# Fitting an antibody to an acidic face of acyl carrier protein

How does an antibody grip a surface crowded with negative charge? This site on an acyl carrier protein from Lactobacillales mixes glutamates and aspartates with small nonpolar side chains across helices and a loop. Carboxylates are costly to pull out of water, so a binder that covers them has to offer something in return.

The target sequence is: MTKSEIFNKIKATLVESLDVDPETITESTNIVDDLQADSISIMEFTLALEDEFGIEISDEDAEHILTIGQVSDYISQKIA

The starting antibody Fv is: VH: EVTLKESGPALVKPTQTLTLTCTFSGFTLSTSRQGIGWIRQPPGKALEWLANIYGNDEKFYNPSLKNRLTISKDTSKNQVVLTMTNMDPVDTATYYCARLELRLFDVWGQGTMVTVSS VL: DIQMTQSPSSLSASVGDRVTITCLASEDIRFRLAWYQQKPGKAPKLLIYAAVILESGVPSRFSGSGSGTDYTLTISSLQPEDFATYYCQQDRSTPWTFGGGTKVEIK

Here is the predicted structure of the unmutated complex.
Amino acid sequence: MTKSEIFNKIKATLVESLDVDPETITESTNIVDDLQADSISIMEFTLALEDEFGIEISDEDAEHILTIGQVSDYISQKIA
Amino acid sequence: EVTLKESGPALVKPTQTLTLTCTFSGFTLSTSRQGIGWIRQPPGKALEWLANIYGNDEKFYNPSLKNRLTISKDTSKNQVVLTMTNMDPVDTATYYCARLELRLFDVWGQGTMVTVSS
Amino acid sequence: DIQMTQSPSSLSASVGDRVTITCLASEDIRFRLAWYQQKPGKAPKLLIYAAVILESGVPSRFSGSGSGTDYTLTISSLQPEDFATYYCQQDRSTPWTFGGGTKVEIK
Repeated sequence: MTKSEIFNKIKATLVESLDVDPETITESTNIVDDLQADSISIMEFTLALEDEFGIEISDEDAEHILTIGQVSDYISQKIA
Repeated sequence: EVTLKESGPALVKPTQTLTLTCTFSGFTLSTSRQGIGWIRQPPGKALEWLANIYGNDEKFYNPSLKNRLTISKDTSKNQVVLTMTNMDPVDTATYYCARLELRLFDVWGQGTMVTVSS
Repeated sequence: DIQMTQSPSSLSASVGDRVTITCLASEDIRFRLAWYQQKPGKAPKLLIYAAVILESGVPSRFSGSGSGTDYTLTISSLQPEDFATYYCQQDRSTPWTFGGGTKVEIK
């Protein structure tokens, strides 16, 4: 799966979990600050990513992932 | 490679029950994210969603047809089965099964034409 | 139920033309919209999901736009293989519903 395909699937997951406009999402988009996600929304988004990509994201790792670019990088490493 | 193939009768008489089987390969129905959906298309008309089933056995039916539809899966055979009761000539259509990625029909079977007539 | 109204129902165009197809939802579907291409005798093929995201392998001349209730599929320079019927579909709520289709024909 290419980096571009990963990023596109993350955007689709954000639309489903947070009702965001997919065209406002960039690699620098901050999940909390820019998308105003609360802890429940972040947990739901994390679970959706795990299901989408067939991975596990530890609570520790989730706390250190702040931007969509960081999510993309993390997933790319996990499925490599 | 992901593939899906519909099988069932080409001709059904009015009032009979239609049973269609979707045989798939290249993926499994093991999660709540992946599923199989059924969609039909009457000749020259628009697509109509019928039913979905997901790997966790969660099922969704088009409310206009829900009392006529039953969807099930057989994981040992990589098959999903749709049953539609009380067939009528207006149900004449091409029936497709398709892979669901959550709510997206990303891979479709080739379809099977079902004609309902005497 | 969310009703999807496509316009036009058909159009005639030449190779190289810019083609625009619209899809109107009866209520806000919040980008939960897909576009499919269907050629005669063939199954539909997913082109665009989440209103704007191209499915892998889909040519870049296809693009999606819109928000709320109003969504648009654009083909920037029509090619011979693009003559087909196009359907939108909402996945905001069940029942998932399709638009009536837009047939794109050779002029």

All structures and outcomes here are computed predictions, and experiments might show something different. Antibody residues carry HC for heavy chain or LC for light chain, and unprefixed residues are the target's. Numbering runs sequentially along each chain. Each step is compared with the baseline, the best design so far.

## Step 1: HC Leu102Lys/LC Val52Pro

HC Leu102, in the CDR-H3 loop, grazes Glu16, while LC Val52 in CDR-L2 rests against Pro22 and Glu23. Do lysine and proline in their places strengthen or weaken the complex?

They are predicted to weaken it greatly, and the starting design stays. No reliable pose emerges, so contacts cannot explain the loss, though proline may distort its loop.

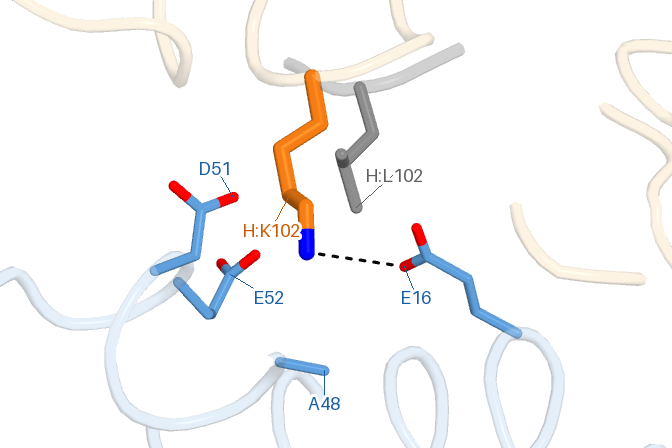
HC Leu102Lys is shown with the old side chain gray, the new one orange, and target Glu16, Ala48, Asp51 and Glu52 blue. Throughout, dashed lines are the polar contacts of just the one model drawn; the text follows the consensus of the predictions, so the two can differ.

## Step 2: HC Gln34Lys/LC Val52Ser

HC Gln34 in CDR-H1 has no steady target contact, and LC Val52 lies against Pro22 and Glu23. Is substituting lysine and serine favourable or unfavourable for binding?

Favourable, by prediction, and the pair enters the baseline. The lysine just reaches Glu52, the serine keeps Glu23, and LC Ile53 picks up Pro22. Added positive charge and a small polar group plausibly suit these acidic surroundings, but their effects cannot be separated.

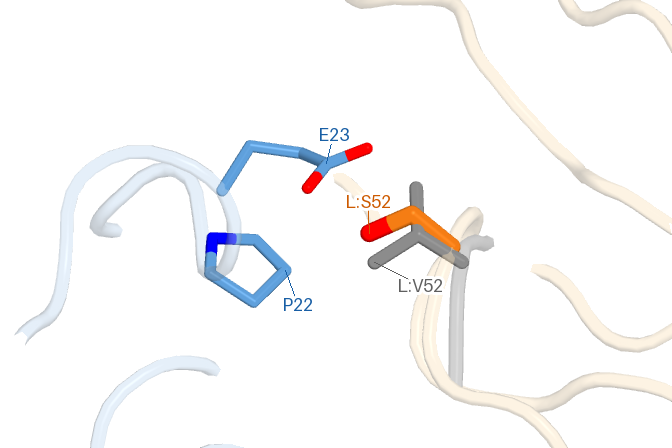
LC Val52Ser is shown beside target Pro22 and Glu23.

## Step 3: HC Ser32Gly/LC Ile53Met

HC Ser32 in CDR-H1 hydrogen-bonds to Asp51, and LC Ile53 in CDR-L2 nestles among Asn8, Lys11, Ala12 and Pro22. Would glycine and methionine make the binder better?

Probably not; it looks far worse in the model and is dropped. The antibody cannot be placed with confidence. Glycine removes a hydroxyl, and flexible methionine may fit less snugly than branched isoleucine.

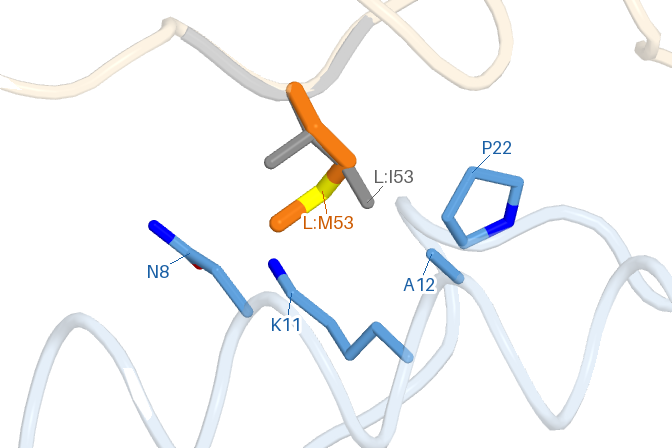
LC Ile53Met is overlaid on the baseline pose with target Asn8, Lys11, Ala12 and Pro22.

## Step 4: LC Phe31Leu/LC Ser52Asp

LC Phe31 in CDR-L1 covers Val20, Asp21 and Pro22, and LC Ser52 touches Glu23. Do leucine and aspartate strengthen or weaken the complex?

They weaken the predicted complex severely, and neither is kept. Without a dependable pose the cause is uncertain, but leucine lacks the ring's broad face and aspartate could repel Glu23.

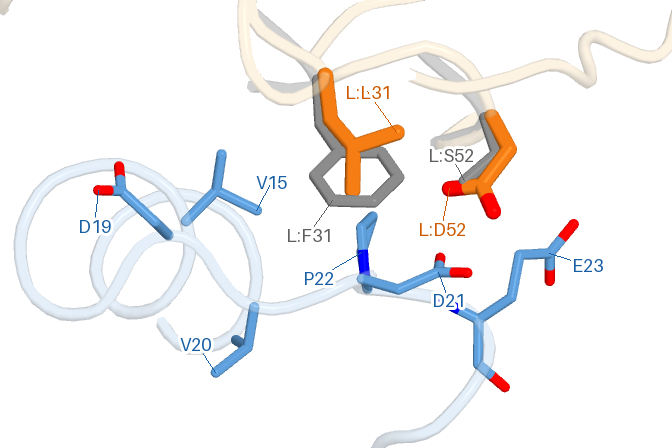
LC Phe31Leu/LC Ser52Asp is overlaid on the baseline pose with target Val20, Asp21, Pro22 and Glu23.

## Step 5: HC Leu100Ile/LC Arg32Lys

HC Leu100 in CDR-H3 makes no lasting target contact, while LC Arg32 in CDR-L1 leans on Glu16. Are isoleucine and lysine favourable or unfavourable here?

Favourable in the model, and both carry forward. The lysine lies against Val15 and Glu16 and forms a salt bridge with Asp19. Elsewhere, HC Arg33 pairs with Asp51, HC Arg103 packs against Glu16, and LC Ala50 reaches Val15. Lysine's slimmer tip may fit better, although the isoleucine, still out of contact, could help indirectly.

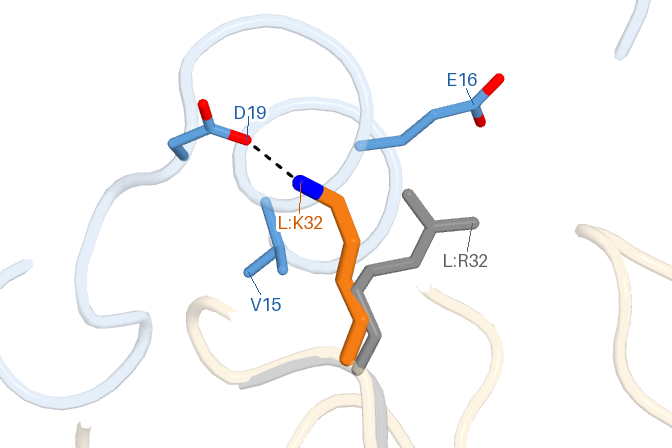
LC Arg32Lys is shown with target Val15, Glu16 and Asp19.

## Step 6: HC Leu102Val/LC Lys32Glu

HC Leu102 now rests on Glu52, and LC Lys32 spans Val15, Glu16 and Asp19. Would valine and glutamate improve the binder?

Probably not; predicted binding is worse, so the baseline stands. The glutamate puts negative charge beside Asp19, while the valine only brushes Glu16 and Glu52. LC Arg92 gains a salt bridge to Asp19, but HC Thr31 and HC Arg33 lose their polar bonds to Asp51. Repulsion and looser packing may both contribute.

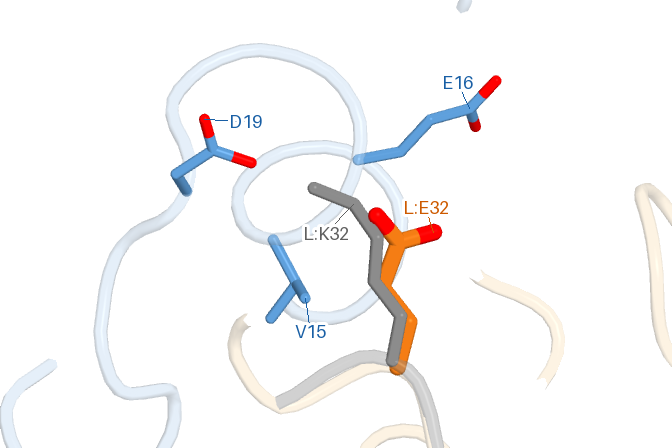
LC Lys32Glu is shown with target Val15, Glu16 and Asp19.

## Step 7: LC Phe31Val/LC Tyr49Phe

LC Phe31 lies across Val20, Asp21 and Pro22, and the framework residue LC Tyr49 touches Ala12. Do valine and phenylalanine strengthen or weaken the complex?

They weaken it sharply in the prediction and are discarded. No trustworthy pose is available to show whether losing the ring at LC 31 or the hydroxyl at LC 49 matters more.

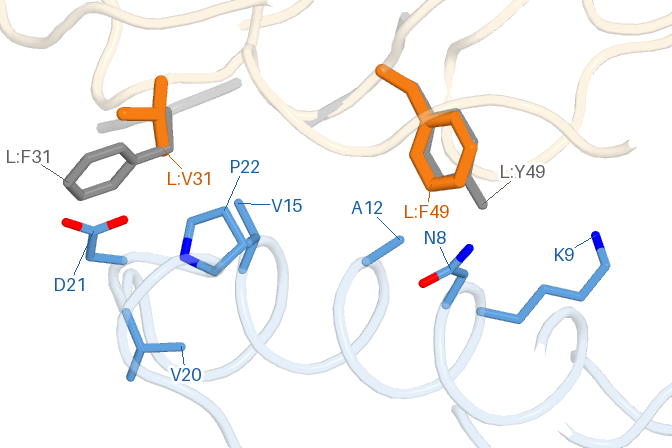
LC Phe31Val/LC Tyr49Phe is shown with target Ala12, Val20, Asp21 and Pro22.

## Step 8: HC Arg103Ala/LC Asp91His

HC Arg103 in CDR-H3 forms a salt bridge with Glu16, while LC Asp91 in CDR-L3 has no regular partner on the target. Are alanine and histidine favourable or unfavourable for binding?

Favourable, as computed, and this becomes the baseline. The histidine hydrogen-bonds to Glu16, which the alanine hardly reaches. HC Glu101 gains packing on Glu52 and HC Leu102 on Ala12, though HC Thr31 and HC Arg33 lose some polar contacts. Replacing an acid near Glu16 with a hydrogen-bond donor may outweigh the lost salt bridge.

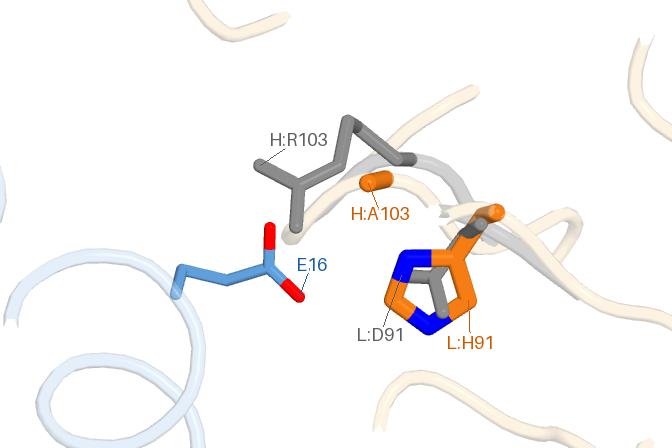
HC Arg103Ala/LC Asp91His is shown around target Glu16.

## Step 9: LC Arg30Leu/LC Ser52Ile

LC Arg30 in CDR-L1 makes a salt bridge with Asp19, and LC Ser52 touches Glu23. Would leucine and isoleucine make the binder better?

Probably not; the prediction is about unchanged, and the baseline stays. Leucine still touches Asp19, without the charge pairing. Isoleucine adds Pro22 as LC Ile53 loses it, and HC Lys34 loses a hydrogen bond to the Glu52 backbone. Gains and losses may roughly cancel.

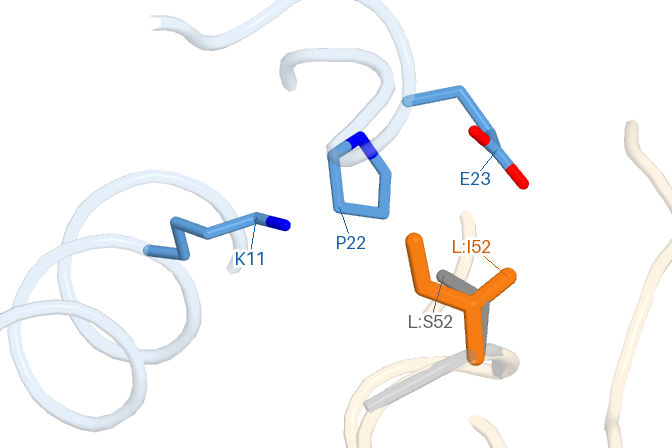
LC Ser52Ile is shown with target Lys11, Pro22 and Glu23.

## Step 10: HC Leu102Phe/LC Phe31Leu

HC Leu102 contacts Ala12 and Glu52, while LC Phe31 covers Val20 through Pro22. Does exchanging their side chains strengthen or weaken the complex?

It weakens the modelled complex greatly and is not kept. The new ring reaches Lys9, Glu52 and Phe53 but leaves Ala12, as does LC Ile53. LC Leu31 holds only Asp21. Since this leucine also appears in step 4, uncovering Val20 and Pro22 is a likely cost, though the bulkier HC residue may share responsibility.

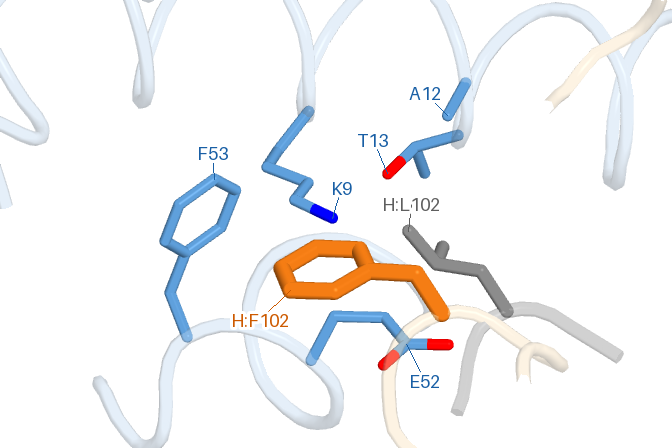
HC Leu102Phe is shown with target Lys9, Ala12, Glu52 and Phe53.

## Step 11: LC Phe31Tyr/LC Lys32Tyr

LC Phe31 sits over Val20 through Pro22, and LC Lys32 runs past Val15 and Glu16 to Asp19. Is tyrosine at both positions favourable or unfavourable?

Strongly unfavourable for predicted binding, so the baseline holds. LC Tyr31 keeps the ring's contacts and adds Val15, but LC Tyr32 touches only Glu16. The lysine's salt bridge disappears, as does the LC His91 hydrogen bond, suggesting that the trouble lies at LC 32.

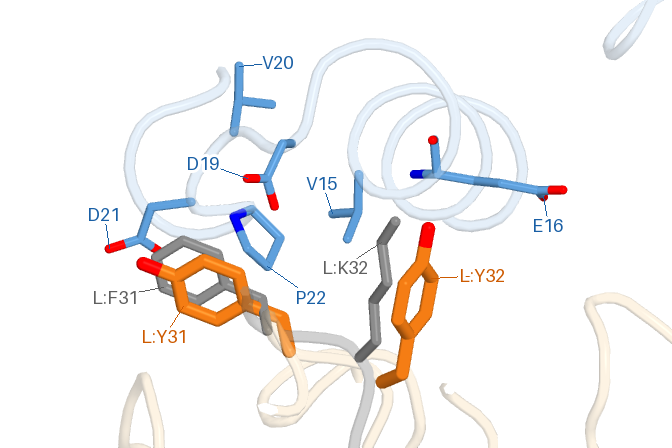
LC Phe31Tyr/LC Lys32Tyr is shown with target Val15, Glu16 and Asp19 through Pro22.

## Step 12: HC Phe60Asp/LC Phe31Tyr

HC Phe60 in CDR-H2 has no steady target contact, whereas LC Phe31 meets Val20, Asp21 and Pro22. Would aspartate and tyrosine improve the binder?

Probably not; it looks much the same in the model, and neither is adopted. Tyrosine preserves the ring's contacts, the aspartate stays out of contact, and HC Thr31 regains a hydrogen bond to Asp51. Either ring seems acceptable, which further implicates LC Lys32Tyr in step 11.

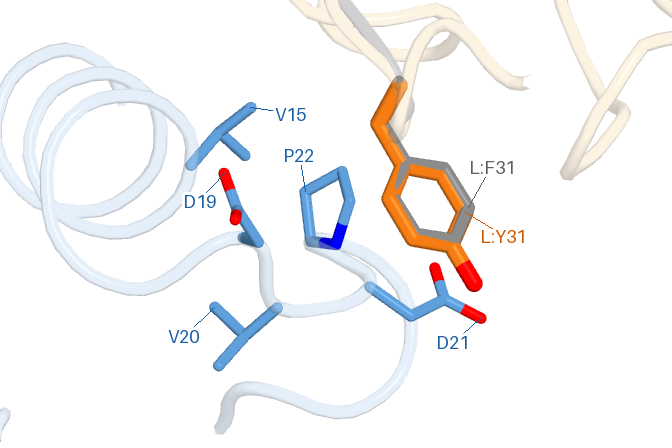
LC Phe31Tyr is shown with target Val20, Asp21 and Pro22.

## Step 13: LC Tyr49Phe/LC Leu54Gly

LC Tyr49 rests on Ala12, and LC Leu54 in CDR-L2 skims Asn8. Do phenylalanine and glycine strengthen or weaken the complex?

They do neither appreciably, by prediction, and the baseline remains. Phenylalanine touches Asn8 and Ala12, and glycine still skims Asn8, while HC Leu102 and LC Ile53 lose Ala12. The hydroxyl appears dispensable, making LC Phe31Val the likelier cause of the loss in step 7.

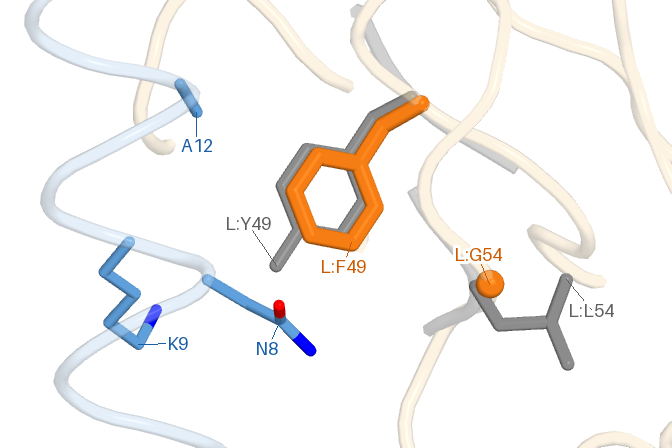
LC Tyr49Phe/LC Leu54Gly is shown with target Asn8, Lys9 and Ala12.

## Step 14: HC Lys34Gln/LC Lys32Arg

HC Lys34 hydrogen-bonds to the Glu52 backbone, and LC Lys32 packs along Val15 and Glu16 while pairing with Asp19. Is restoring the original residues favourable or unfavourable?

Unfavourable in the prediction, so both lysines stay. Glutamine lets go of Glu52. Arginine forms salt bridges with Glu16 and Asp19 and bonds to the target backbone, yet LC Ala50 loses Val15 and LC His91 loses its bond to Glu16. Arginine may gain contacts at its neighbours' expense, though the glutamine could also explain the decline.

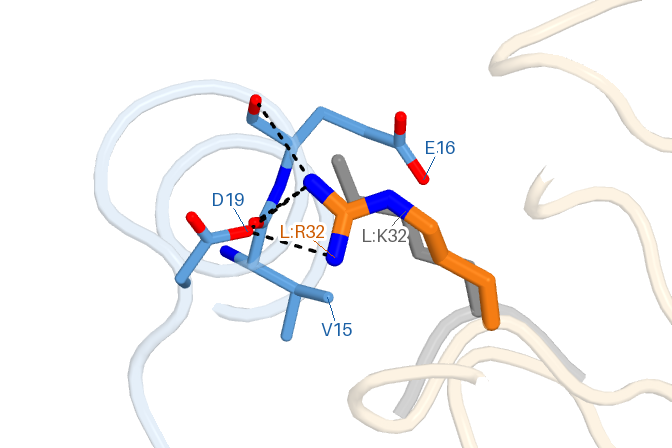
LC Lys32Arg is shown with target Val15, Glu16 and Asp19.

## Step 15: HC Arg33Val/HC Leu102Arg

HC Arg33 in CDR-H1 touches Ala48 and forms a salt bridge with Asp51, while HC Leu102 meets Ala12 and Glu52. Would valine and arginine make the binder better?

Probably not; it is predicted to be far worse and is set aside. Valine keeps only packing on Asp51. The new arginine pairs with Glu52 but approaches the positive Lys9, and HC Lys34 loses its hydrogen bond. Repulsion and the lost Asp51 pairing probably outweigh the new bridge.

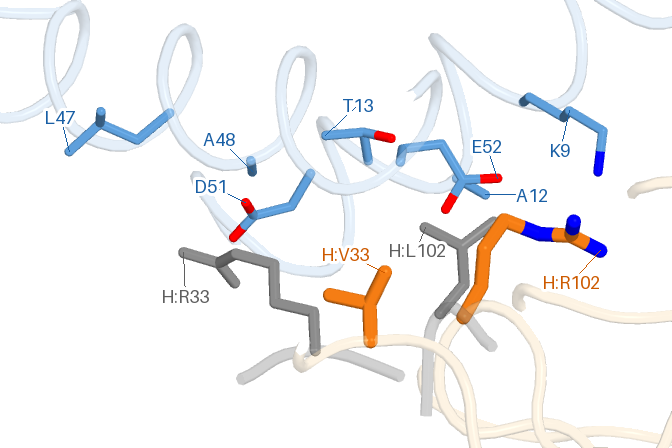
HC Arg33Val/HC Leu102Arg is shown with target Lys9, Ala12, Ala48, Asp51 and Glu52.

## What does this target want from a binder?

The best design is the baseline from step 8, predicted to be far better than the start. It carries HC Gln34Lys/HC Leu100Ile/HC Arg103Ala and LC Arg32Lys/LC Val52Ser/LC Asp91His, and its interface is modelled with confidence.

Its sequence is: VH: EVTLKESGPALVKPTQTLTLTCTFSGFTLSTSRKGIGWIRQPPGKALEWLANIYGNDEKFYNPSLKNRLTISKDTSKNQVVLTMTNMDPVDTATYYCARIELALFDVWGQGTMVTVSS VL: DIQMTQSPSSLSASVGDRVTITCLASEDIRFKLAWYQQKPGKAPKLLIYAASILESGVPSRFSGSGSGTDYTLTISSLQPEDFATYYCQQHRSTPWTFGGGTKVEIK

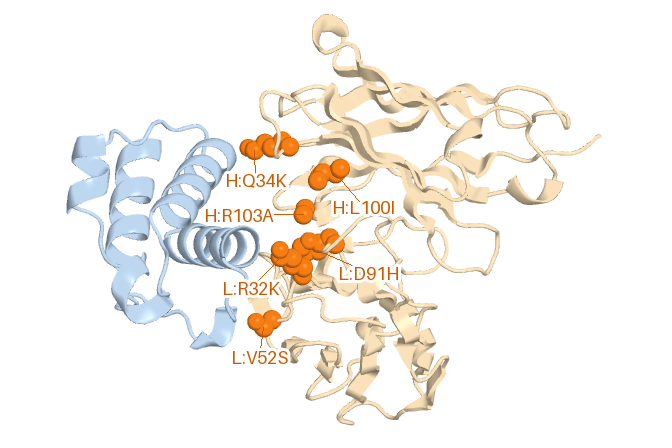
The whole complex is shown with the target pale blue, the binder pale orange, and side chains that differ from the start as orange spheres.

The predictions favour well-placed partners for the acids: LC Lys32 for Asp19, LC His91 for Glu16, HC Arg33 for Asp51 and HC Lys34 for the Glu52 backbone. They also favour an aromatic ring at LC 31 over Val20 through Pro22, and keeping the medium-sized nonpolar LC Ile53 and HC Leu102 near Ala12. LC 49 appears to accept tyrosine or phenylalanine, and LC 52 serine or isoleucine.

They argue against acids at LC 32 or LC 52, tyrosine at LC 32, proline at LC 52 and aliphatic replacements at LC 31. Even on this acidic target, positive charge looks unwelcome at HC 102, near Lys9. Because every substitution comes with a partner, each of these preferences remains an inference.